A binder for this site on a bacterial RCK C-terminal domain-containing protein had to cover a largely aliphatic sheet while accommodating the charged side chains and loops around it. Burying such a surface sheds water favorably, but any polar group buried along with it needs a new partner.

Target sequence: MLDTDVTISQTNYILGLIEQAIPDRAFIHLLNLRHADLAIIEATISEESPVAHQTVGEVDLPVSCVIAAIARRADVIVPGPDTEILPFDEIIAVTHRTEEDELRRLLVPD

Starting binder: MSEAELRRRIRDILIEALEEVAEGFERRAREGGEPVDMAEVVREIREKMEKAAERIRRLVREAKAAS

A model of the two together, with the target as the first chain:
Amino acid sequence: MLDTDVTISQTNYILGLIEQAIPDRAFIHLLNLRHADLAIIEATISEESPVAHQTVGEVDLPVSCVIAAIARRADVIVPGPDTEILPFDEIIAVTHRTEEDELRRLLVPD
Amino acid sequence: MSEAELRRRIRDILIEALEEVAEGFERRAREGGEPVDMAEVVREIREKMEKAAERIRRLVREAKAAS
Repeated sequence: MLDTDVTISQTNYILGLIEQAIPDRAFIHLLNLRHADLAIIEATISEESPVAHQTVGEVDLPVSCVIAAIARRADVIVPGPDTEILPFDEIIAVTHRTEEDELRRLLVPD
Repeated sequence: MSEAELRRRIRDILIEALEEVAEGFERRAREGGEPVDMAEVVREIREKMEKAAERIRRLVREAKAAS
């Protein structure tokens, strides 16, 4: 049976989502923009993270990094400088690719 | 809807929104050849994320009302 049935397409789609959502990866590339030289990343904050319990304004983000959103349980926060970062937050950020390693070291413990 | 399913849908809305604005930046960079202006990136992402957050809050309210 060629893929005239939706079932085969759904299976491939679901497998892609599972691979993207592997829970033990603390720093995940979501999207790489080759010509803009940007990356969109997701970082999961552990209890040991250097930024846990700091506000966004207290974290010395590299100049070409922005935190786009914080996913916290069933809520989403568009952060300001006073927004506190908590363990188990999923931070979605955009960064220039040259600053990506610095951002990773800032958000994820060694 | 389970909490895990709700989280996945929230993440999908955020990623879709980011992909839309990111494709715009990538196209302009590819076609224009100019370096990306990070101030513009920050502004456009914030605007898009605020709209996505409104959609997500609606989703969460509807999911709670259905339970």

The structures and outcomes that follow were all computed, with no binding experiment behind them.

The binder began as two helices joined by a loop. Helix 1 ran from the target's R73 across L30, I40 and I92 to the L33–A36 loop, while helix 2 covered the target's V66, A68, V76 and V78. Every mutation was in the binder, and each mutant was compared with the parent sequence, the best design up to then.

E26->Q/R57->V ranked far worse, and could not be placed reliably on the target. E26 in helix 1 had hydrogen-bonded to the backbone of target R34, H35 and A36, whereas R57 in helix 2 only grazed target V76. An amide may have held that loop less well than a carboxylate, though the two mutations were not separated.

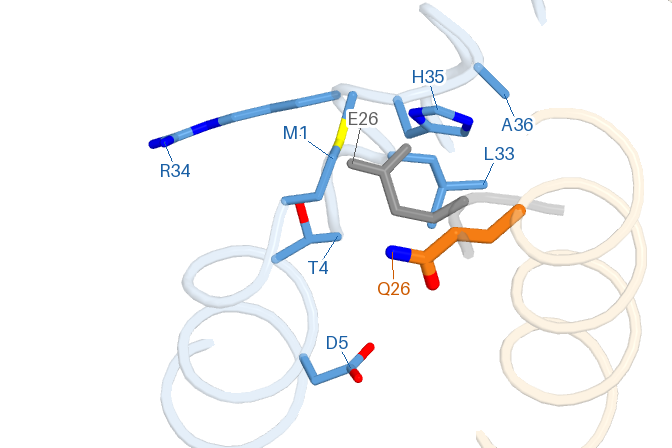
E26->Q near target L33, R34, H35 and A36, with the old side chain gray, the new one orange and the target blue. These views use one predicted model apiece and draw its polar contacts as dashes; the text counts only contacts that most of the models share.

I10->R/E19->R was predicted to improve binding and became the parent sequence. In helix 1, I10 had rested against target A74. Arginine instead lay along target A71, hydrogen-bonded to the backbone of R73 and D75, and formed a salt bridge with E90. R19 had less contact with target L31 than the glutamate had, so R10, with its reach to several polar partners, was the likelier contributor.

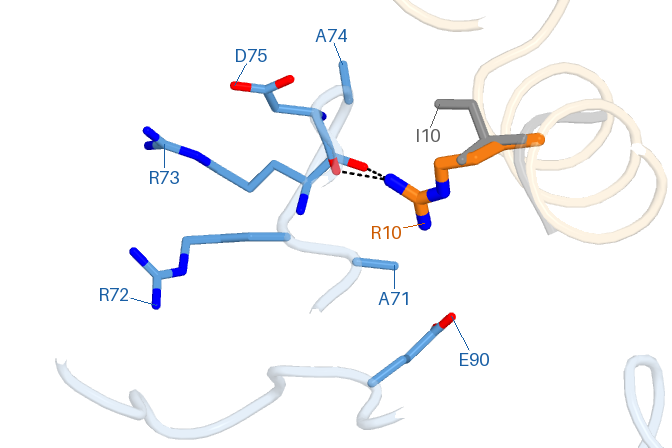
I10->R beside target A71, R73, A74, D75 and E90.

L18->T/E26->I scored far below the parent sequence, with no dependable binding mode. L18, midway along helix 1, had covered target I40, and threonine was shorter and more polar. Isoleucine removed a charge near the target's D5 but could not replace E26's hydrogen bonds. Either loss could have mattered.

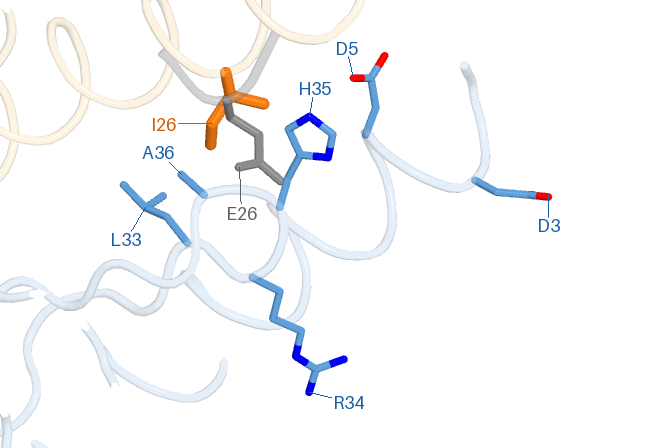
E26->I near target D5 and L33 through A36.

I15->V/V36->F/E50->L left the ranking about level and was not kept. In a shifted pose, helix 1 position 15 traded target Y13 for a glancing contact with L30. F36 in the binder's loop still met target A36, and L50 in helix 2 still met target V78, so the added hydrophobic surface found no new partner.

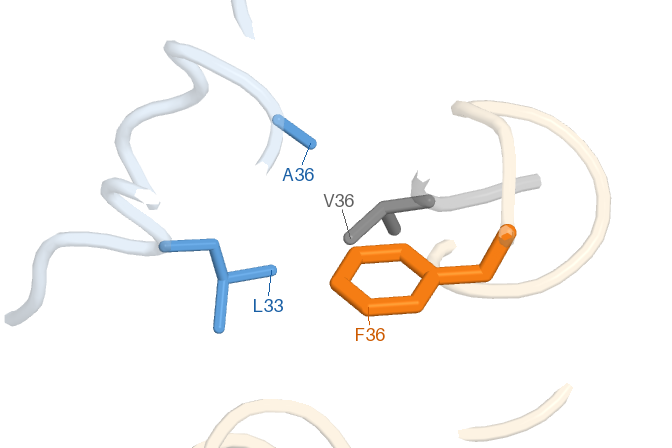
V36->F near target L33 and A36, with the old binder superposed on the new pose.

E50->F/R57->I was predicted to impair binding. Phenylalanine kept the contact with target V78. In this parent sequence, however, R57 had a salt bridge to target D75 and a hydrogen bond to the V76 backbone, and isoleucine made no lasting contact. Losing those polar links seemed the more probable cost.

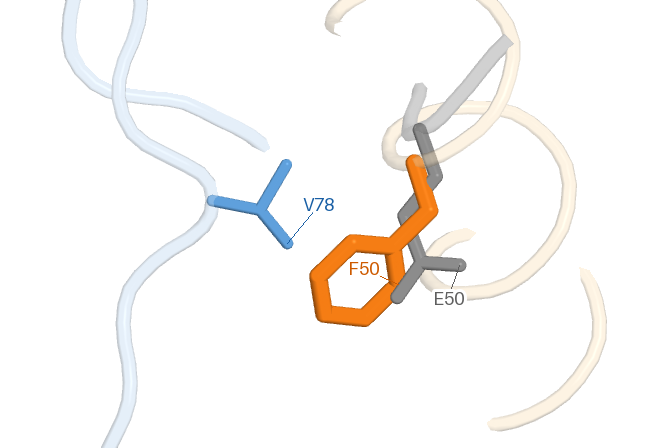
E50->F beside target V78.

A22->L/E26->K was far less likely to bind, by the model, and its placement was uncertain. A22 in helix 1 had touched target L33. Lysine at 26 put a hydrogen-bond donor where an acceptor had engaged the target's loop, a plausible mismatch that left leucine's own effect unknown.

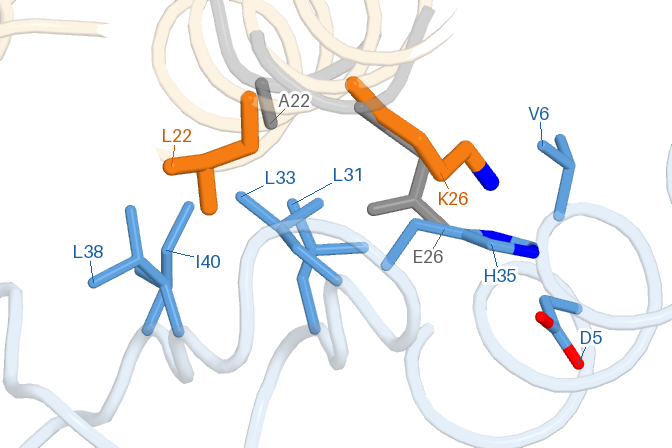
A22->L/E26->K superposed on the earlier pose, near target D5, L33, H35, L38 and I40.

R10->I/A29->P ranked far worse and gave no trustworthy pose. Reverting R10 removed the group that paired with target E90, but the starting binder had docked with isoleucine there. Suspicion therefore also fell on proline, which could have distorted helix 1 where A29 had met target H35 and A36.

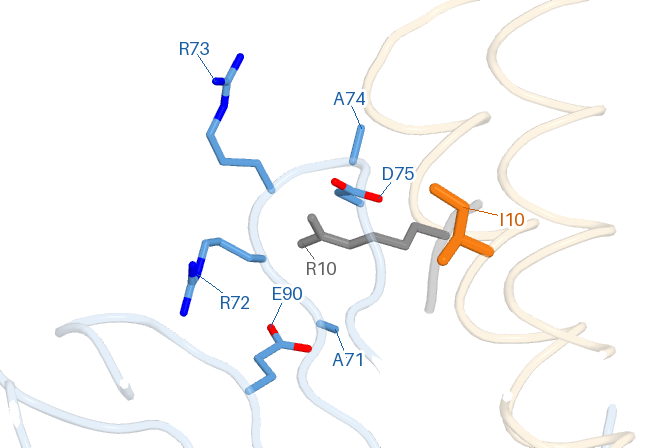
R10->I near target A71, R73, D75 and E90.

E26->Y/I45->A was far inferior by the score. The pose moved, and tyrosine leaned on target H35 without the glutamate's hydrogen bonds. In helix 2, I45 had covered target A68 and V94, while alanine held no steady contact. The pair probably weakened the loop attachment and the hydrophobic center together.

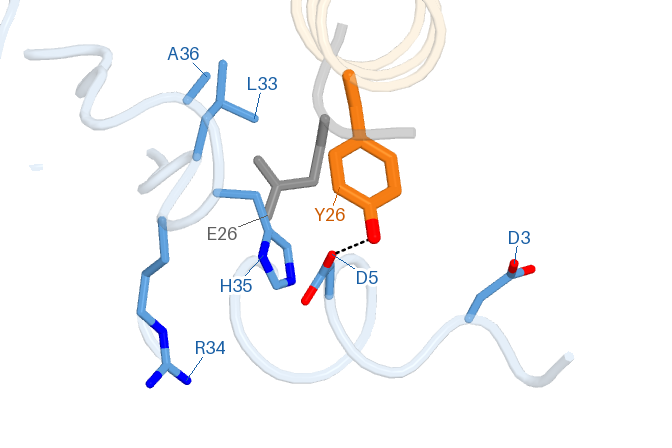
E26->Y near target L33, R34, H35 and A36.

With R8->H/E26->T the score hardly moved, and the parent sequence stayed. Position 8 in helix 1 had no stable target partner either way. T26 merely brushed target H35, while binder L18 gained target A68 and M49 gained V78. E26's hydrogen bonds were thus dispensable here, perhaps offset by the new packing and one less acid near target D5. The earlier losses could not be blamed on those bonds alone.

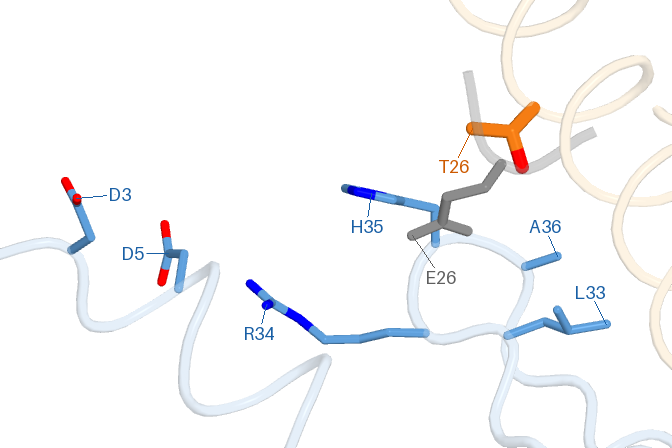
E26->T near target D5 and L33 through A36.

R19->K/F25->H scored about even and was set aside. Along helix 1, lysine sat more fully against target L31, and histidine met target L33 where phenylalanine had skimmed A36. Binder E26, A29 and R30 meanwhile lost some contact with the target's loop, so gains and losses may have canceled.

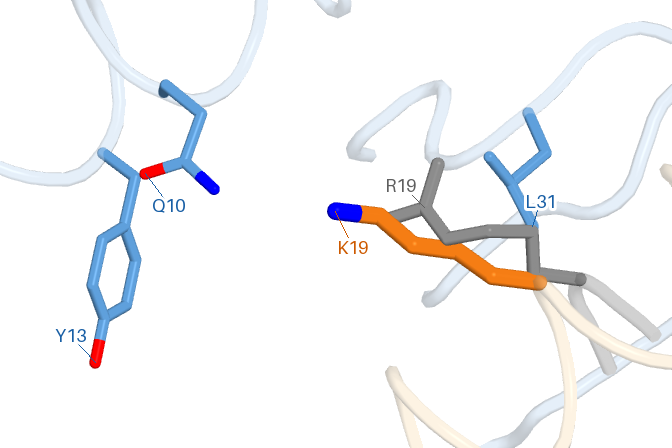
R19->K near target Q10, Y13 and L31.

A22->I/V42->A scored far above the parent sequence and replaced it. Where alanine had reached only target L33, I22 engaged L33, L38, I40 and V94. In helix 2, the smaller A42 still touched target V66. The pose shifted, bringing binder L18 onto target A68 and V94 and drawing E26 away from L33 and R34. Filling a hydrophobic hollow was the likeliest explanation, although trimming position 42 may have helped the helices settle.

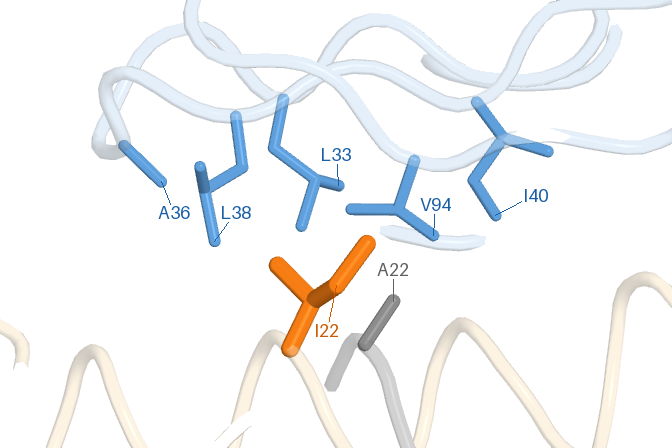
A22->I among target L33, A36, L38, I40 and V94.

L14->K/E23->M was predicted to impair binding severely. In helix 1, L14 had lightly touched target A69, V76 and I92, and position 23 lost only a faint contact with target L33. K14 formed salt bridges with target E42 and E90, but the pose changed, and binder R7 lost E90 while R10 lost A71. The lysine may have bought its ion pairs by disrupting the existing arrangement.

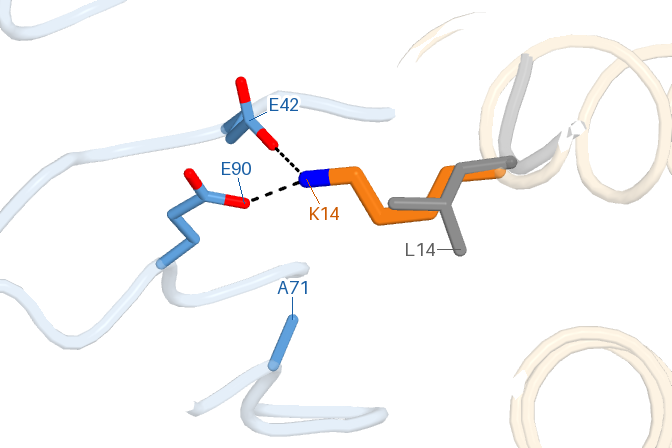
L14->K near target E42, A71 and E90, with the old binder superposed on the new pose.

R7->S/R30->Y ranked worse. At one end of helix 1, tyrosine made fuller contact with target H35. At the other, serine gave up R7's salt bridge to target E90, and R10 lost its own as well. The aromatic contact apparently did not repay the loss of charge pairing.

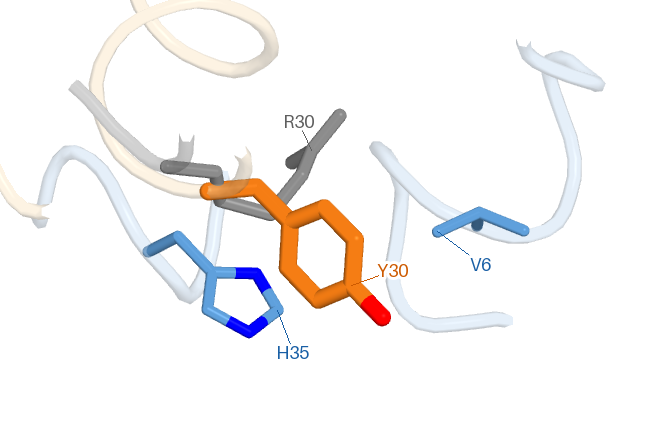
R30->Y near target V6 and H35, with the old binder superposed on the new pose.

I15->V/E50->H/K64->R was more likely to bind, by the model, and was carried forward. V15 retained target L30, H50 retained target V78, and R64, late in helix 2, just reached target A74 where lysine had no steady partner. These small contact differences did not explain the gain.

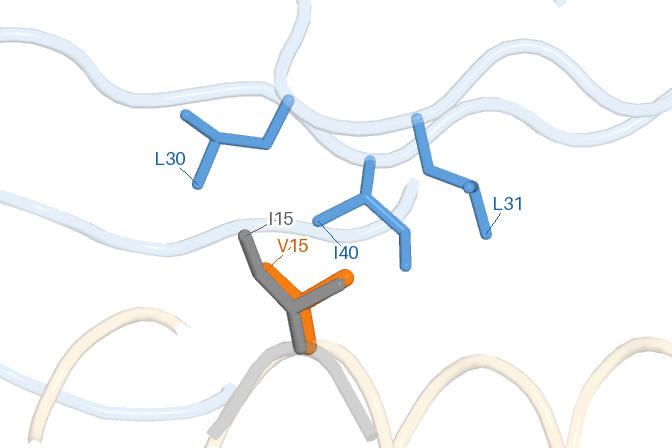
I15->V near target L30, L31 and I40.

R8->M/V36->I/I56->V made no appreciable difference to the score and was dropped. M8 found no regular partner, I36 pressed more closely on target L38, and V56 in helix 2 kept target V76. These positions seemed to allow some latitude in size.

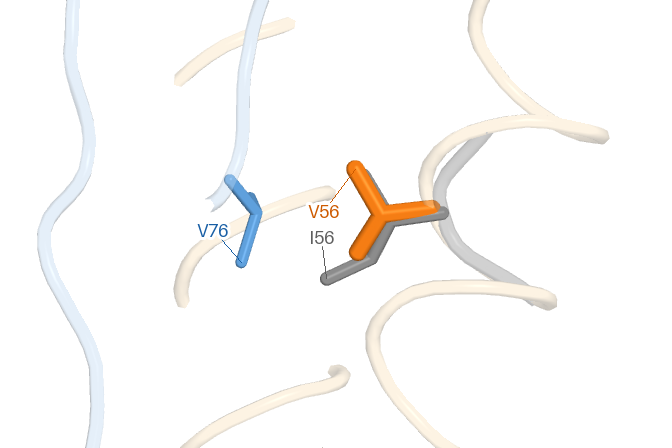
I56->V beside target V76.

K51->E/A52->S ranked alongside the parent sequence, which was retained. Neither helix 2 position held a lasting target contact before or after, consistent with the indifference to a charge reversal and an added hydroxyl.

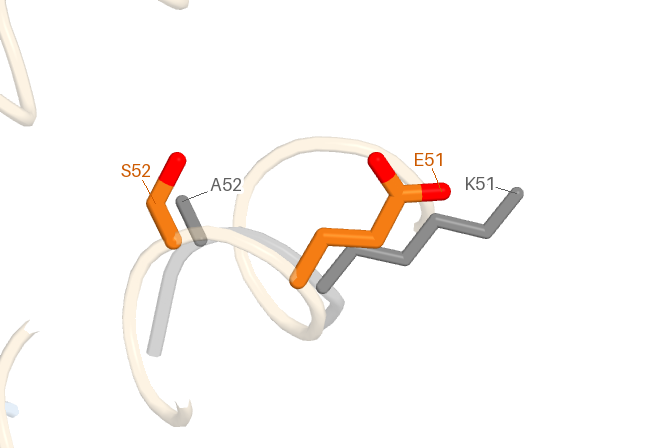
K51->E/A52->S, with no target residue close enough to be drawn.

R7->W/R10->L was much less likely to bind, by the model, and no pose could be assigned with confidence. R7 had by then only grazed target R73, but R10 had paired with target E90 and hydrogen-bonded to the R73 backbone. Leucine could do neither, and the bulky tryptophan may have compounded the problem.

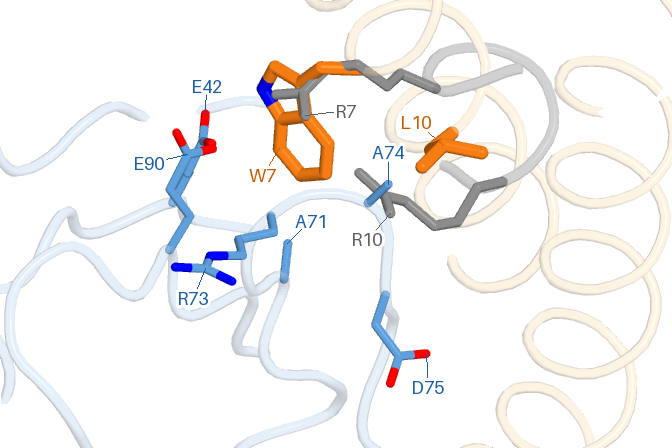
R7->W/R10->L near target E42, A71, R73, D75 and E90.

I45->V/H50->V left predicted binding essentially unchanged and was not adopted. V45 kept target A68 but no longer reached V66 or V94, and V50 had only a slight hold on target V78. Valine may have preserved enough of the packing that alanine at 45 had lacked.

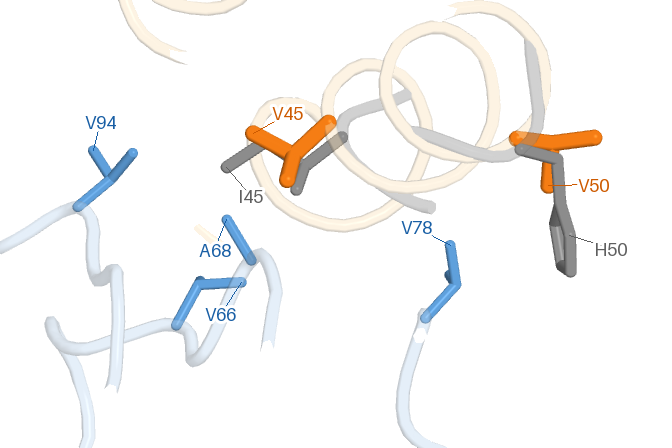
I45->V/H50->V near target V66, A68, V78 and V94.

The best design overall combined I10->R/E19->R, A22->I/V42->A and I15->V/E50->H/K64->R. It ranked far better than the start, with a confidently predicted interface.

Final binder: MSEAELRRRRRDILVEALREVIEGFERRAREGGEPVDMAEVAREIREKMHKAAERIRRLVREARAAS

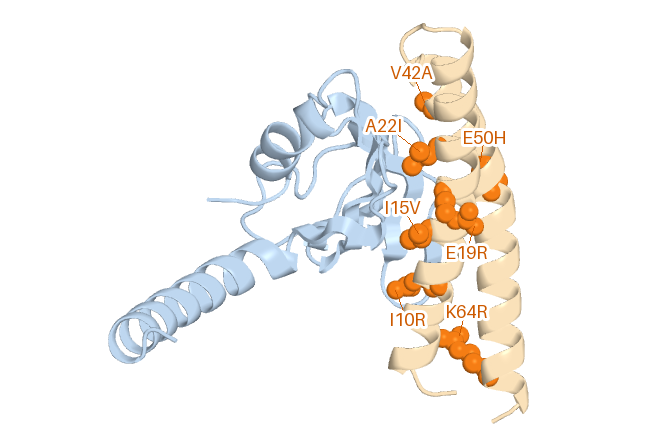
The final complex, with the target pale blue, the binder pale orange and side chains that differ from the start as orange spheres.

The predictions favored an aliphatic center, with binder L18, I22 and I45 covering target L38, I40, V66, A68 and V94. The largest gain came with isoleucine at 22 and alanine at 42. Binder L14, V15, M49 and I56 extended that cover to target L30, V76 and V78. At the rim, the favored design used long basic side chains, pairing binder R10 with target E90, R11 with E42 and R57 with D75. Binder E26 ended up hydrogen-bonded to the backbone of target D37 and L38, though threonine had been tolerated there in an earlier parent sequence.

Because mutations always came in groups, the warnings remained inferences. The predictions argued against lysine at binder position 14, threonine at 18, alanine at 45, proline at 29, and glutamine, isoleucine, lysine or tyrosine at 26. They also disfavored trading the arginines at 7, 10 or 57 for side chains unable to reach and pair with the target's acids.